Our target is bacterial RuvB, a subunit of the Holliday junction branch migration complex, and its partner is a 73-residue helical minibinder.

Here is the target: MELSDEGAHEVARRARGTPRIANRLLRRVRDFAEVRANGVISGSVAAQALDMLNVDAEGFDYMDRKLLLAIIDKFTGGPVGLDNLAAAIGEERETIEDVIEPFLIQQGFIQRTPRGRLATQHAYRHFGLEREE

And here is the starting design: SAEDERLVRIARALIRYLRRELRKPGPIPRPVYIFMREVWLALYERSEGNPALKRALKIARKLMRRAWEKMQQ

Backbone model:
Amino acid sequence: MELSDEGAHEVARRARGTPRIANRLLRRVRDFAEVRANGVISGSVAAQALDMLNVDAEGFDYMDRKLLLAIIDKFTGGPVGLDNLAAAIGEERETIEDVIEPFLIQQGFIQRTPRGRLATQHAYRHFGLEREE
Amino acid sequence: SAEDERLVRIARALIRYLRRELRKPGPIPRPVYIFMREVWLALYERSEGNPALKRALKIARKLMRRAWEKMQQ
Repeated sequence: MELSDEGAHEVARRARGTPRIANRLLRRVRDFAEVRANGVISGSVAAQALDMLNVDAEGFDYMDRKLLLAIIDKFTGGPVGLDNLAAAIGEERETIEDVIEPFLIQQGFIQRTPRGRLATQHAYRHFGLEREE
Repeated sequence: SAEDERLVRIARALIRYLRRELRKPGPIPRPVYIFMREVWLALYERSEGNPALKRALKIARKLMRRAWEKMQQ
């Protein structure tokens, strides 16, 4: 699998000097191309995703951080119910359930329990925080 | 604005791509799901003051839920 040097430079340029975000986006585009474009960045979604680089790449991480930090800081790591969490961050339940939460659960940052959502030890370590007892 | 219209075009392309992936047999590959999710989130962060984009993102949000479910199969 190979992303052209020109493609890599364009991604880096558009990340506006945020190497962590640029590397994340580049990895996502490369992984996508490997599965759907035979290792060549082509096709309408991949090309349009590169155009997304005119959008501040910091936004890719914002909502995930907002949700996780709300659980950790406002609700002491949980458990917190979905309605309360949605209200606390000012988002619709459907946005949390349908887009944000499933991936964060799979990555090990959030755990669903009968009493609500918990931020895991993995989430605390990610932010350099210690879980309160 | 021209930027607002561009973002709407990207959101509509995302919707078309999501529908295509949902029609394919078998589970959606994880890298494809992650890519679509990152596109959705990036558009969402830029949707303030753009009602057409917000409407497109609500449609895409429902499709993202279905994509997640299909990926888990």

The site is mostly helical. The target offers a hydrophobic patch at Val99, Ile100 and Phe103, bordered by acidic Asp64, Glu91, Glu92 and Asp98, with more nonpolar surface around Phe32 and Met52. Every structure and outcome we discuss is computed, with no experiment behind it.

## Candidate 1: R30L

We begin with R30L in helix 2, and predicted binding is essentially unchanged. Arginine hydrogen bonds to the target's Gln106, whereas leucine only grazes it. The binder also shifts and trades contacts elsewhere, which may offset the loss. We keep the starting design.

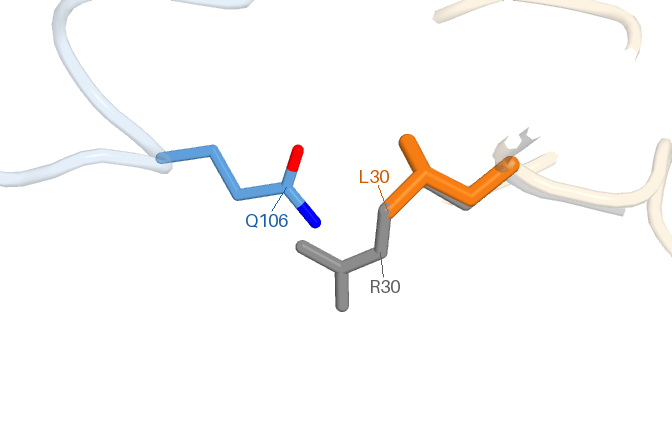
R30L beside the target's Gln106, with the old binder overlaid on the new pose, the old side chain gray, the new one orange and target residues blue. Each close-up shows one of several predicted models, with close polar atoms joined by dashes; some don't hold up in repeat predictions, and the text doesn't count them.

## Candidate 2: R9V, R37I, L43F

With R9V, R37I and L43F, predicted binding is reduced, and no reliable complex emerges. Binder positions 9 and 43 have no steady contacts to lose. But Arg37, in helix 2, forms a salt bridge with the target's Asp64, hydrogen bonds to the backbone of Val99 and Ile100, and rests against Phe103. Isoleucine cannot make those polar links, so R37I is our main suspect.

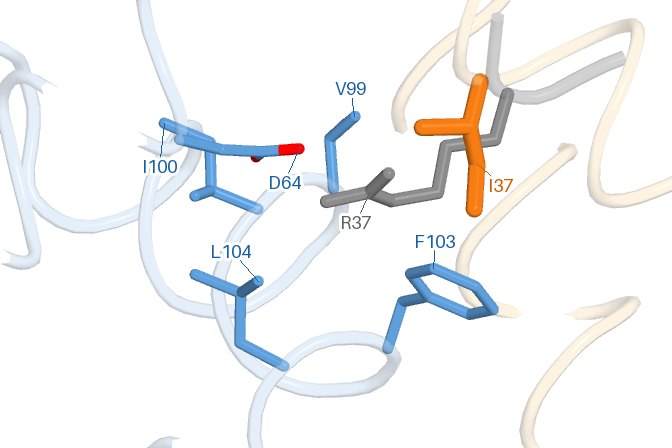
R37I, overlaid on the earlier pose, near the target's Asp64, Val99, Ile100 and Phe103.

## Candidate 3: I10V, L41Y, R65K

Together, I10V, L41Y and R65K come out about level in the prediction. Leu41 in helix 2 touches the target's Val99; tyrosine also reaches Met63 and Ile100 and hydrogen bonds to Asp64. The other edits preserve their contacts. The added contacts bring no evident benefit, so the start remains the best design so far.

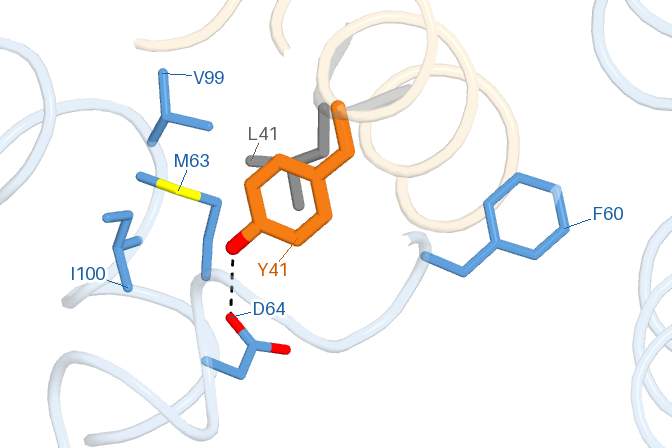
L41Y among the target's Met63, Asp64, Val99 and Ile100.

## Candidate 4: E45H, R46H, R61N

Next are E45H, R46H and R61N, which come out behind in the prediction, with uncertain placement. Arg61 in helix 3 pairs with the target's Glu92 and hydrogen bonds to Thr95, and short, neutral asparagine probably suits that acidic edge less well. The histidines replace residues touching the target's Gly59, Tyr62 and Val55, so they may share the blame.

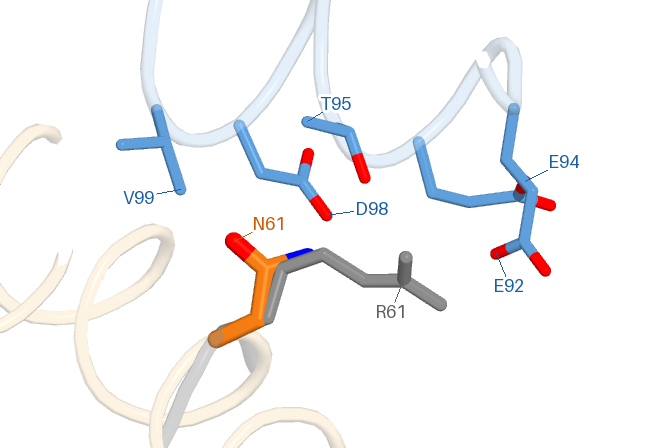
R61N, overlaid on the earlier pose, beside the target's Glu92, Glu94 and Thr95.

## Candidate 5: V32A, F35W, R37E

V32A, F35W and R37E, all in helix 2, reduce predicted binding and leave no dependable pose. Glutamate would put a negative charge near the target's Asp64, where repulsion seems likely. The other edits shrink one side chain and enlarge another against the target's Phe32, so we cannot separate the causes.

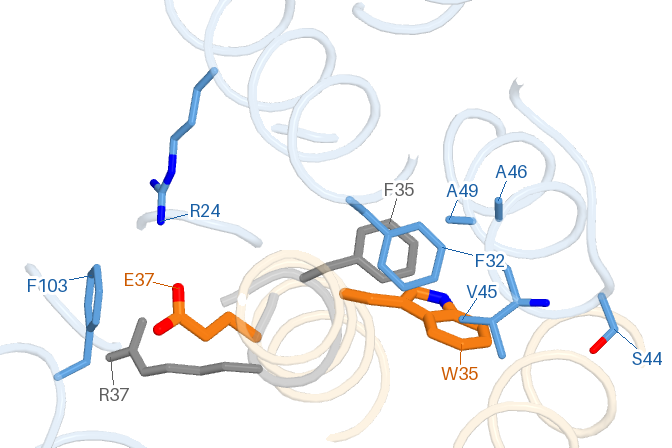
R37E and F35W, overlaid on the earlier pose, with the target's Arg24, Phe32, Ala49 and Phe103.

## Candidate 6: I10W, V39M, M64N

Now take I10W, V39M and M64N, one per helix: predicted binding is reduced. Ile10 and Val39 both lean on the target's Met52, which larger residues may crowd. Asparagine replaces a methionine lying against the target's Val99, plausibly costing hydrophobic contact. Without a trustworthy pose, these remain inferences.

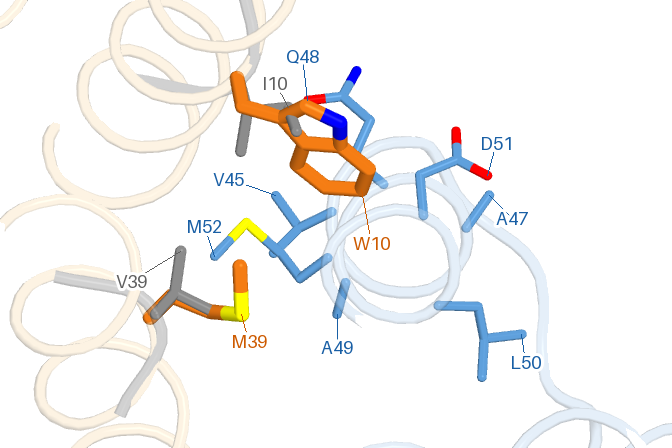
I10W and V39M, overlaid on the earlier pose, around the target's Ala49 and Met52.

## Candidate 7: R61P, Q72R

In helix 3, R61P and Q72R put the design behind in the prediction, without a convincing complex. Gln72 only brushes the target's Gln106, so proline looks the likelier cause. It cannot keep the salt bridge to the target's Glu92 and, lacking a backbone amide hydrogen, may disrupt the helix.

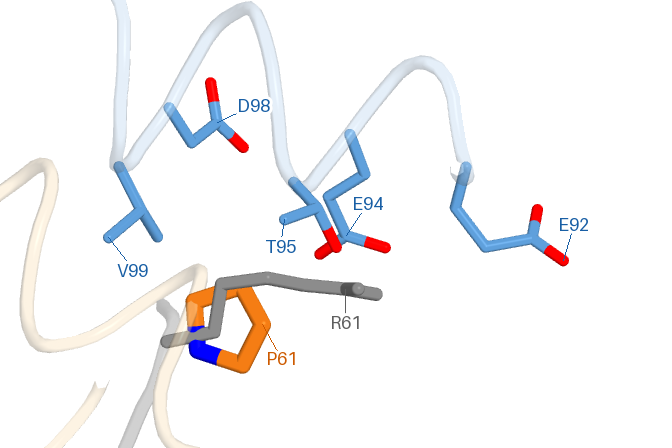
R61P near the target's Glu92, Glu94, Thr95 and Asp98.

## Candidate 8: E21L, I34V, W68F

With E21L, I34V and W68F, predicted binding is improved. Leu21 in helix 1 gives up a salt bridge to the target's Arg36. Val34 keeps the target's Phe103 but leaves Arg28, while Phe68 in helix 3 keeps the target's Pro102 and Gln106 but leaves Phe103.

Elsewhere, the binder's Arg61 gains a salt bridge to the target's Asp98. Smaller side chains may let helix 3 settle better, though no edit is isolated. We carry all three forward.

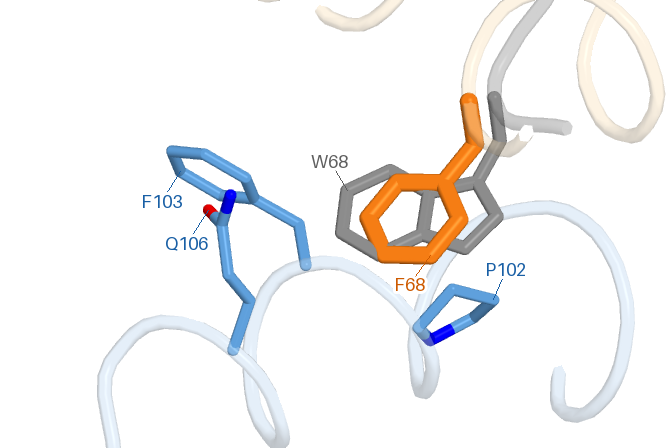
W68F beside the target's Pro102, Phe103 and Gln106.

## Candidate 9: P31L, L41M, R65G

Adding P31L, L41M and R65G leaves us far behind in the prediction, with no credible placement. Pro31 rests on the target's Asp31 and Val35, Leu41 on its Met63 and Val99, and Arg65 on its Asp98. Glycine removes that last side chain and may loosen helix 3, but either helix 2 edit could also contribute.

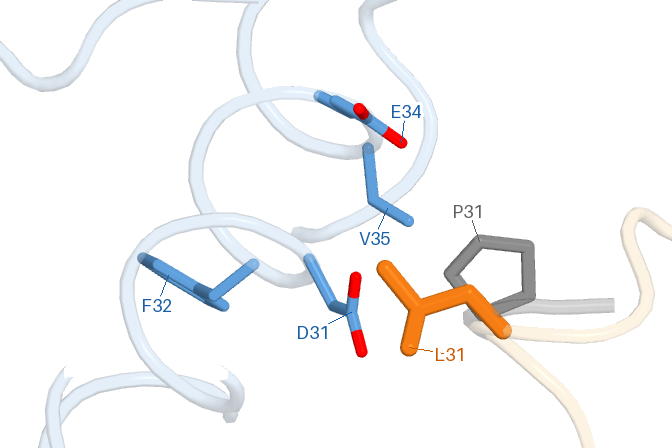
P31L, overlaid on the earlier pose, near the target's Asp31 and Val35.

## Candidate 10: W40F

On its own, W40F comes out far ahead in the prediction. Tryptophan in helix 2 touches the target's Thr95 and Val99, while phenylalanine touches just Val99. Meanwhile, the binder's Leu41 reaches the target's Ile100, and Tyr44 reaches the target's Glu92. The smaller ring probably lets the helix sit more snugly. This becomes the best design so far.

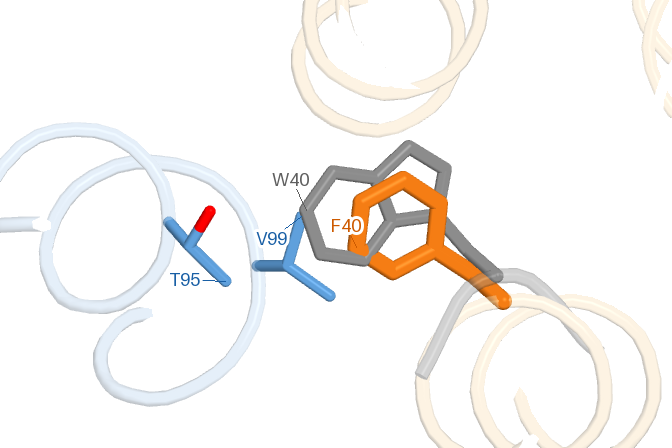
W40F against the target's Thr95 and Val99.

## Candidate 11: R16A, E38Q, R65K

R16A, E38Q and R65K improve predicted binding. Position 16 in helix 1 has no steady contact either way. Gln38 in helix 2 swaps a salt bridge with the target's Arg28 for a hydrogen bond, and Lys65 still touches the target's Asp98 but loses its salt bridge. These contacts do not explain the gain. All three edits are kept.

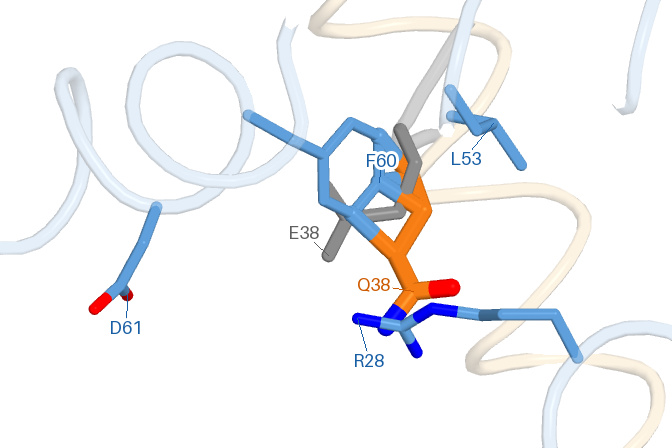
E38Q with the target's Arg28 and Phe60.

## Candidate 12: R37F

Make the single edit R37F, and predicted binding is sharply reduced, with no reliable pose. A ring could in principle lie against the target's Phe103, but it cannot pair with Asp64 or donate hydrogen bonds to the Val99 and Ile100 backbone. Here position 37 is isolated, and its polar links appear central.

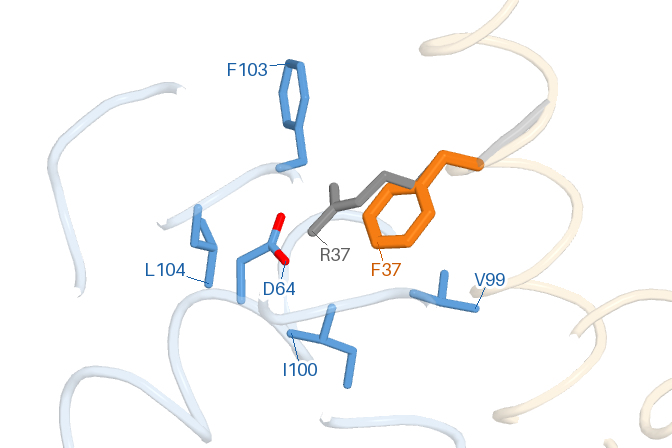
R37F, overlaid on the earlier pose, among the target's Asp64, Val99, Ile100 and Phe103.

## Candidate 13: R37K, L43F, M64R

The combination of R37K, L43F and M64R falls far behind in the prediction and cannot be placed with confidence. Lysine keeps the charge but lacks arginine's branched array of hydrogen bond donors, so charge alone may be insufficient. However, Phe43 adds bulk near the target's Met52, and Arg64 adds charge near its Val99, and either could hurt.

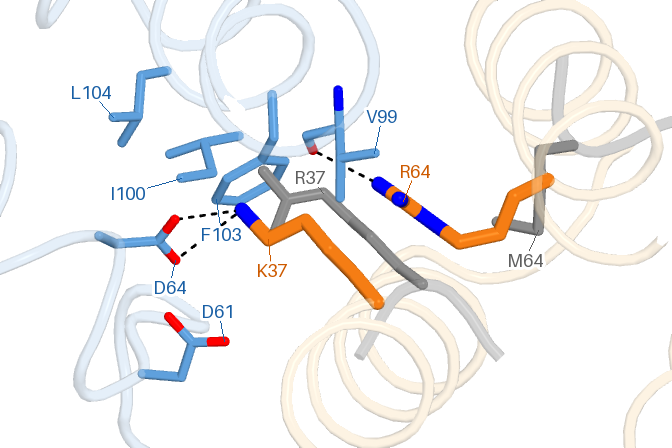
R37K and M64R near the target's Asp64, Val99, Ile100 and Phe103.

## Candidate 14: I10L, Y17D, Q72M

After I10L, Y17D and Q72M, predicted binding is about the same. In helix 1, Leu10 retains only the target's Met52, and Asp17 largely gives up tyrosine's contacts with the target's Val35, Val40 and Ile41. Met72 lies against the target's Gln106 instead of hydrogen bonding to it. Either these contacts matter little or the effects cancel, and we keep none of the edits.

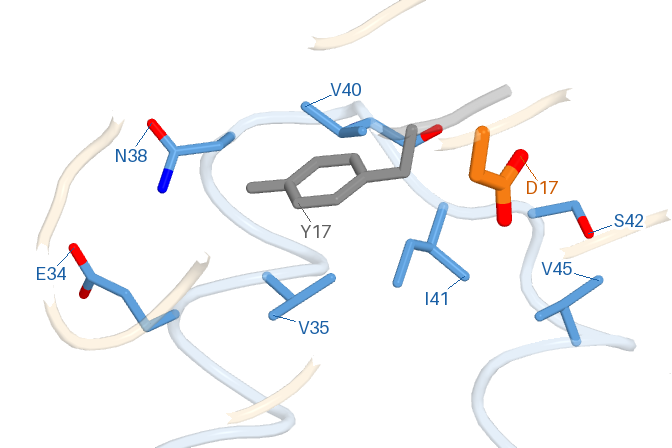
Y17D near the target's Val35, Val40 and Ile41.

## Candidate 15: A13D, R37E, Q38R

A13D, R37E and Q38R greatly reduce predicted binding, leaving the pose unresolved. Each suggests a mismatch: aspartate in helix 1 where alanine touches the target's Val45, glutamate facing the target's Asp64, and arginine beside the target's Arg28. We cannot apportion the loss.

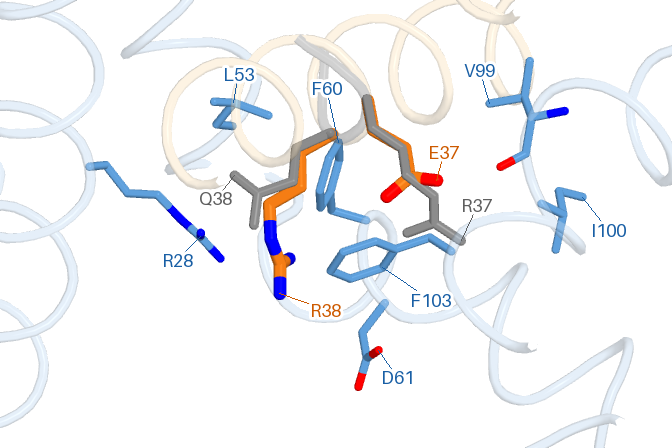
R37E and Q38R, overlaid on the earlier pose, with the target's Arg28, Phe60, Val99 and Ile100.

## Candidate 16: Y17R, Q72M

Pairing Y17R with Q72M comes out ahead in the prediction, and both edits stay. Arg17 makes no steady contact where tyrosine touched the target's Val35, Val40 and Ile41, and Met72 again lies against the target's Gln106. The binder shifts, losing contacts with the target's Phe60 and Asp56. Since Q72M also appears in a level candidate, its partners seem to matter, but the contacts offer no clear explanation.

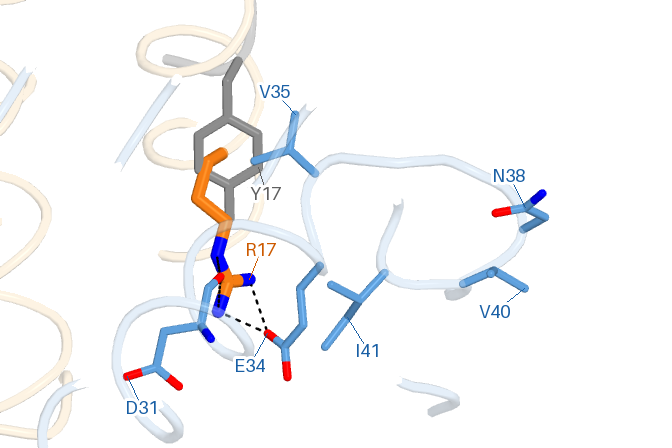
Y17R with the target's Val35, Val40 and Ile41.

## What the predictions favor

Candidate 16 is our best design overall, far ahead of the start in the prediction and with a confidently modelled interface. It carries R16A, Y17R, E21L, I34V, E38Q, W40F, R65K, W68F and Q72M.

Its sequence is: SAEDERLVRIARALIARLRRLLRKPGPIPRPVYVFMRQVFLALYERSEGNPALKRALKIARKLMKRAFEKMMQ

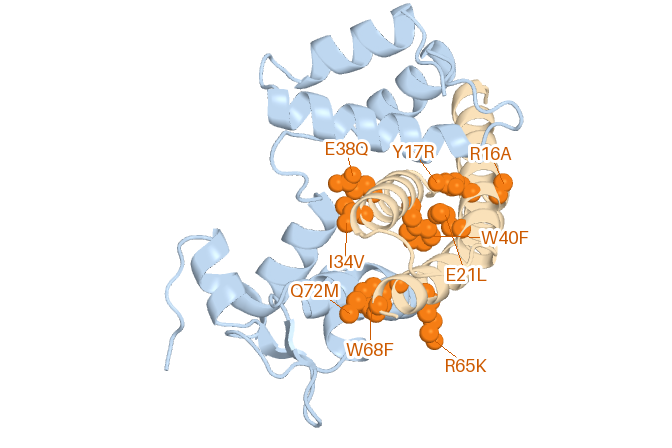
The whole final complex, with the target pale blue, the binder pale orange and side chains that differ from the start as orange spheres.

So what does this target want? The predictions favor an interface carried by binder helices 2 and 3, with arginine at position 37 linking the target's Asp64 to the backbone of Val99 and Ile100. Every candidate replacing it falls behind, although only R37F tests it alone.

Around that arginine, they favor moderately sized hydrophobic side chains: the binder's Val34, Phe40, Leu41 and Met64 cover the target's Val99, Ile100 and Phe103. Phenylalanine in place of tryptophan at position 40 is the clearest single gain. At the edges, with less direct evidence, Tyr44 hydrogen bonds to the target's Glu91, positively charged Arg61 pairs with its Asp98, and nonpolar Phe68 and Met72 meet its Gln106.

The predictions argue against like charges facing the target's Asp64 or Arg28, and against proline or glycine in helix 3, though these warnings come from combined edits. Above all, they favor keeping Arg37 and fitting its neighbors to the patch without excess bulk.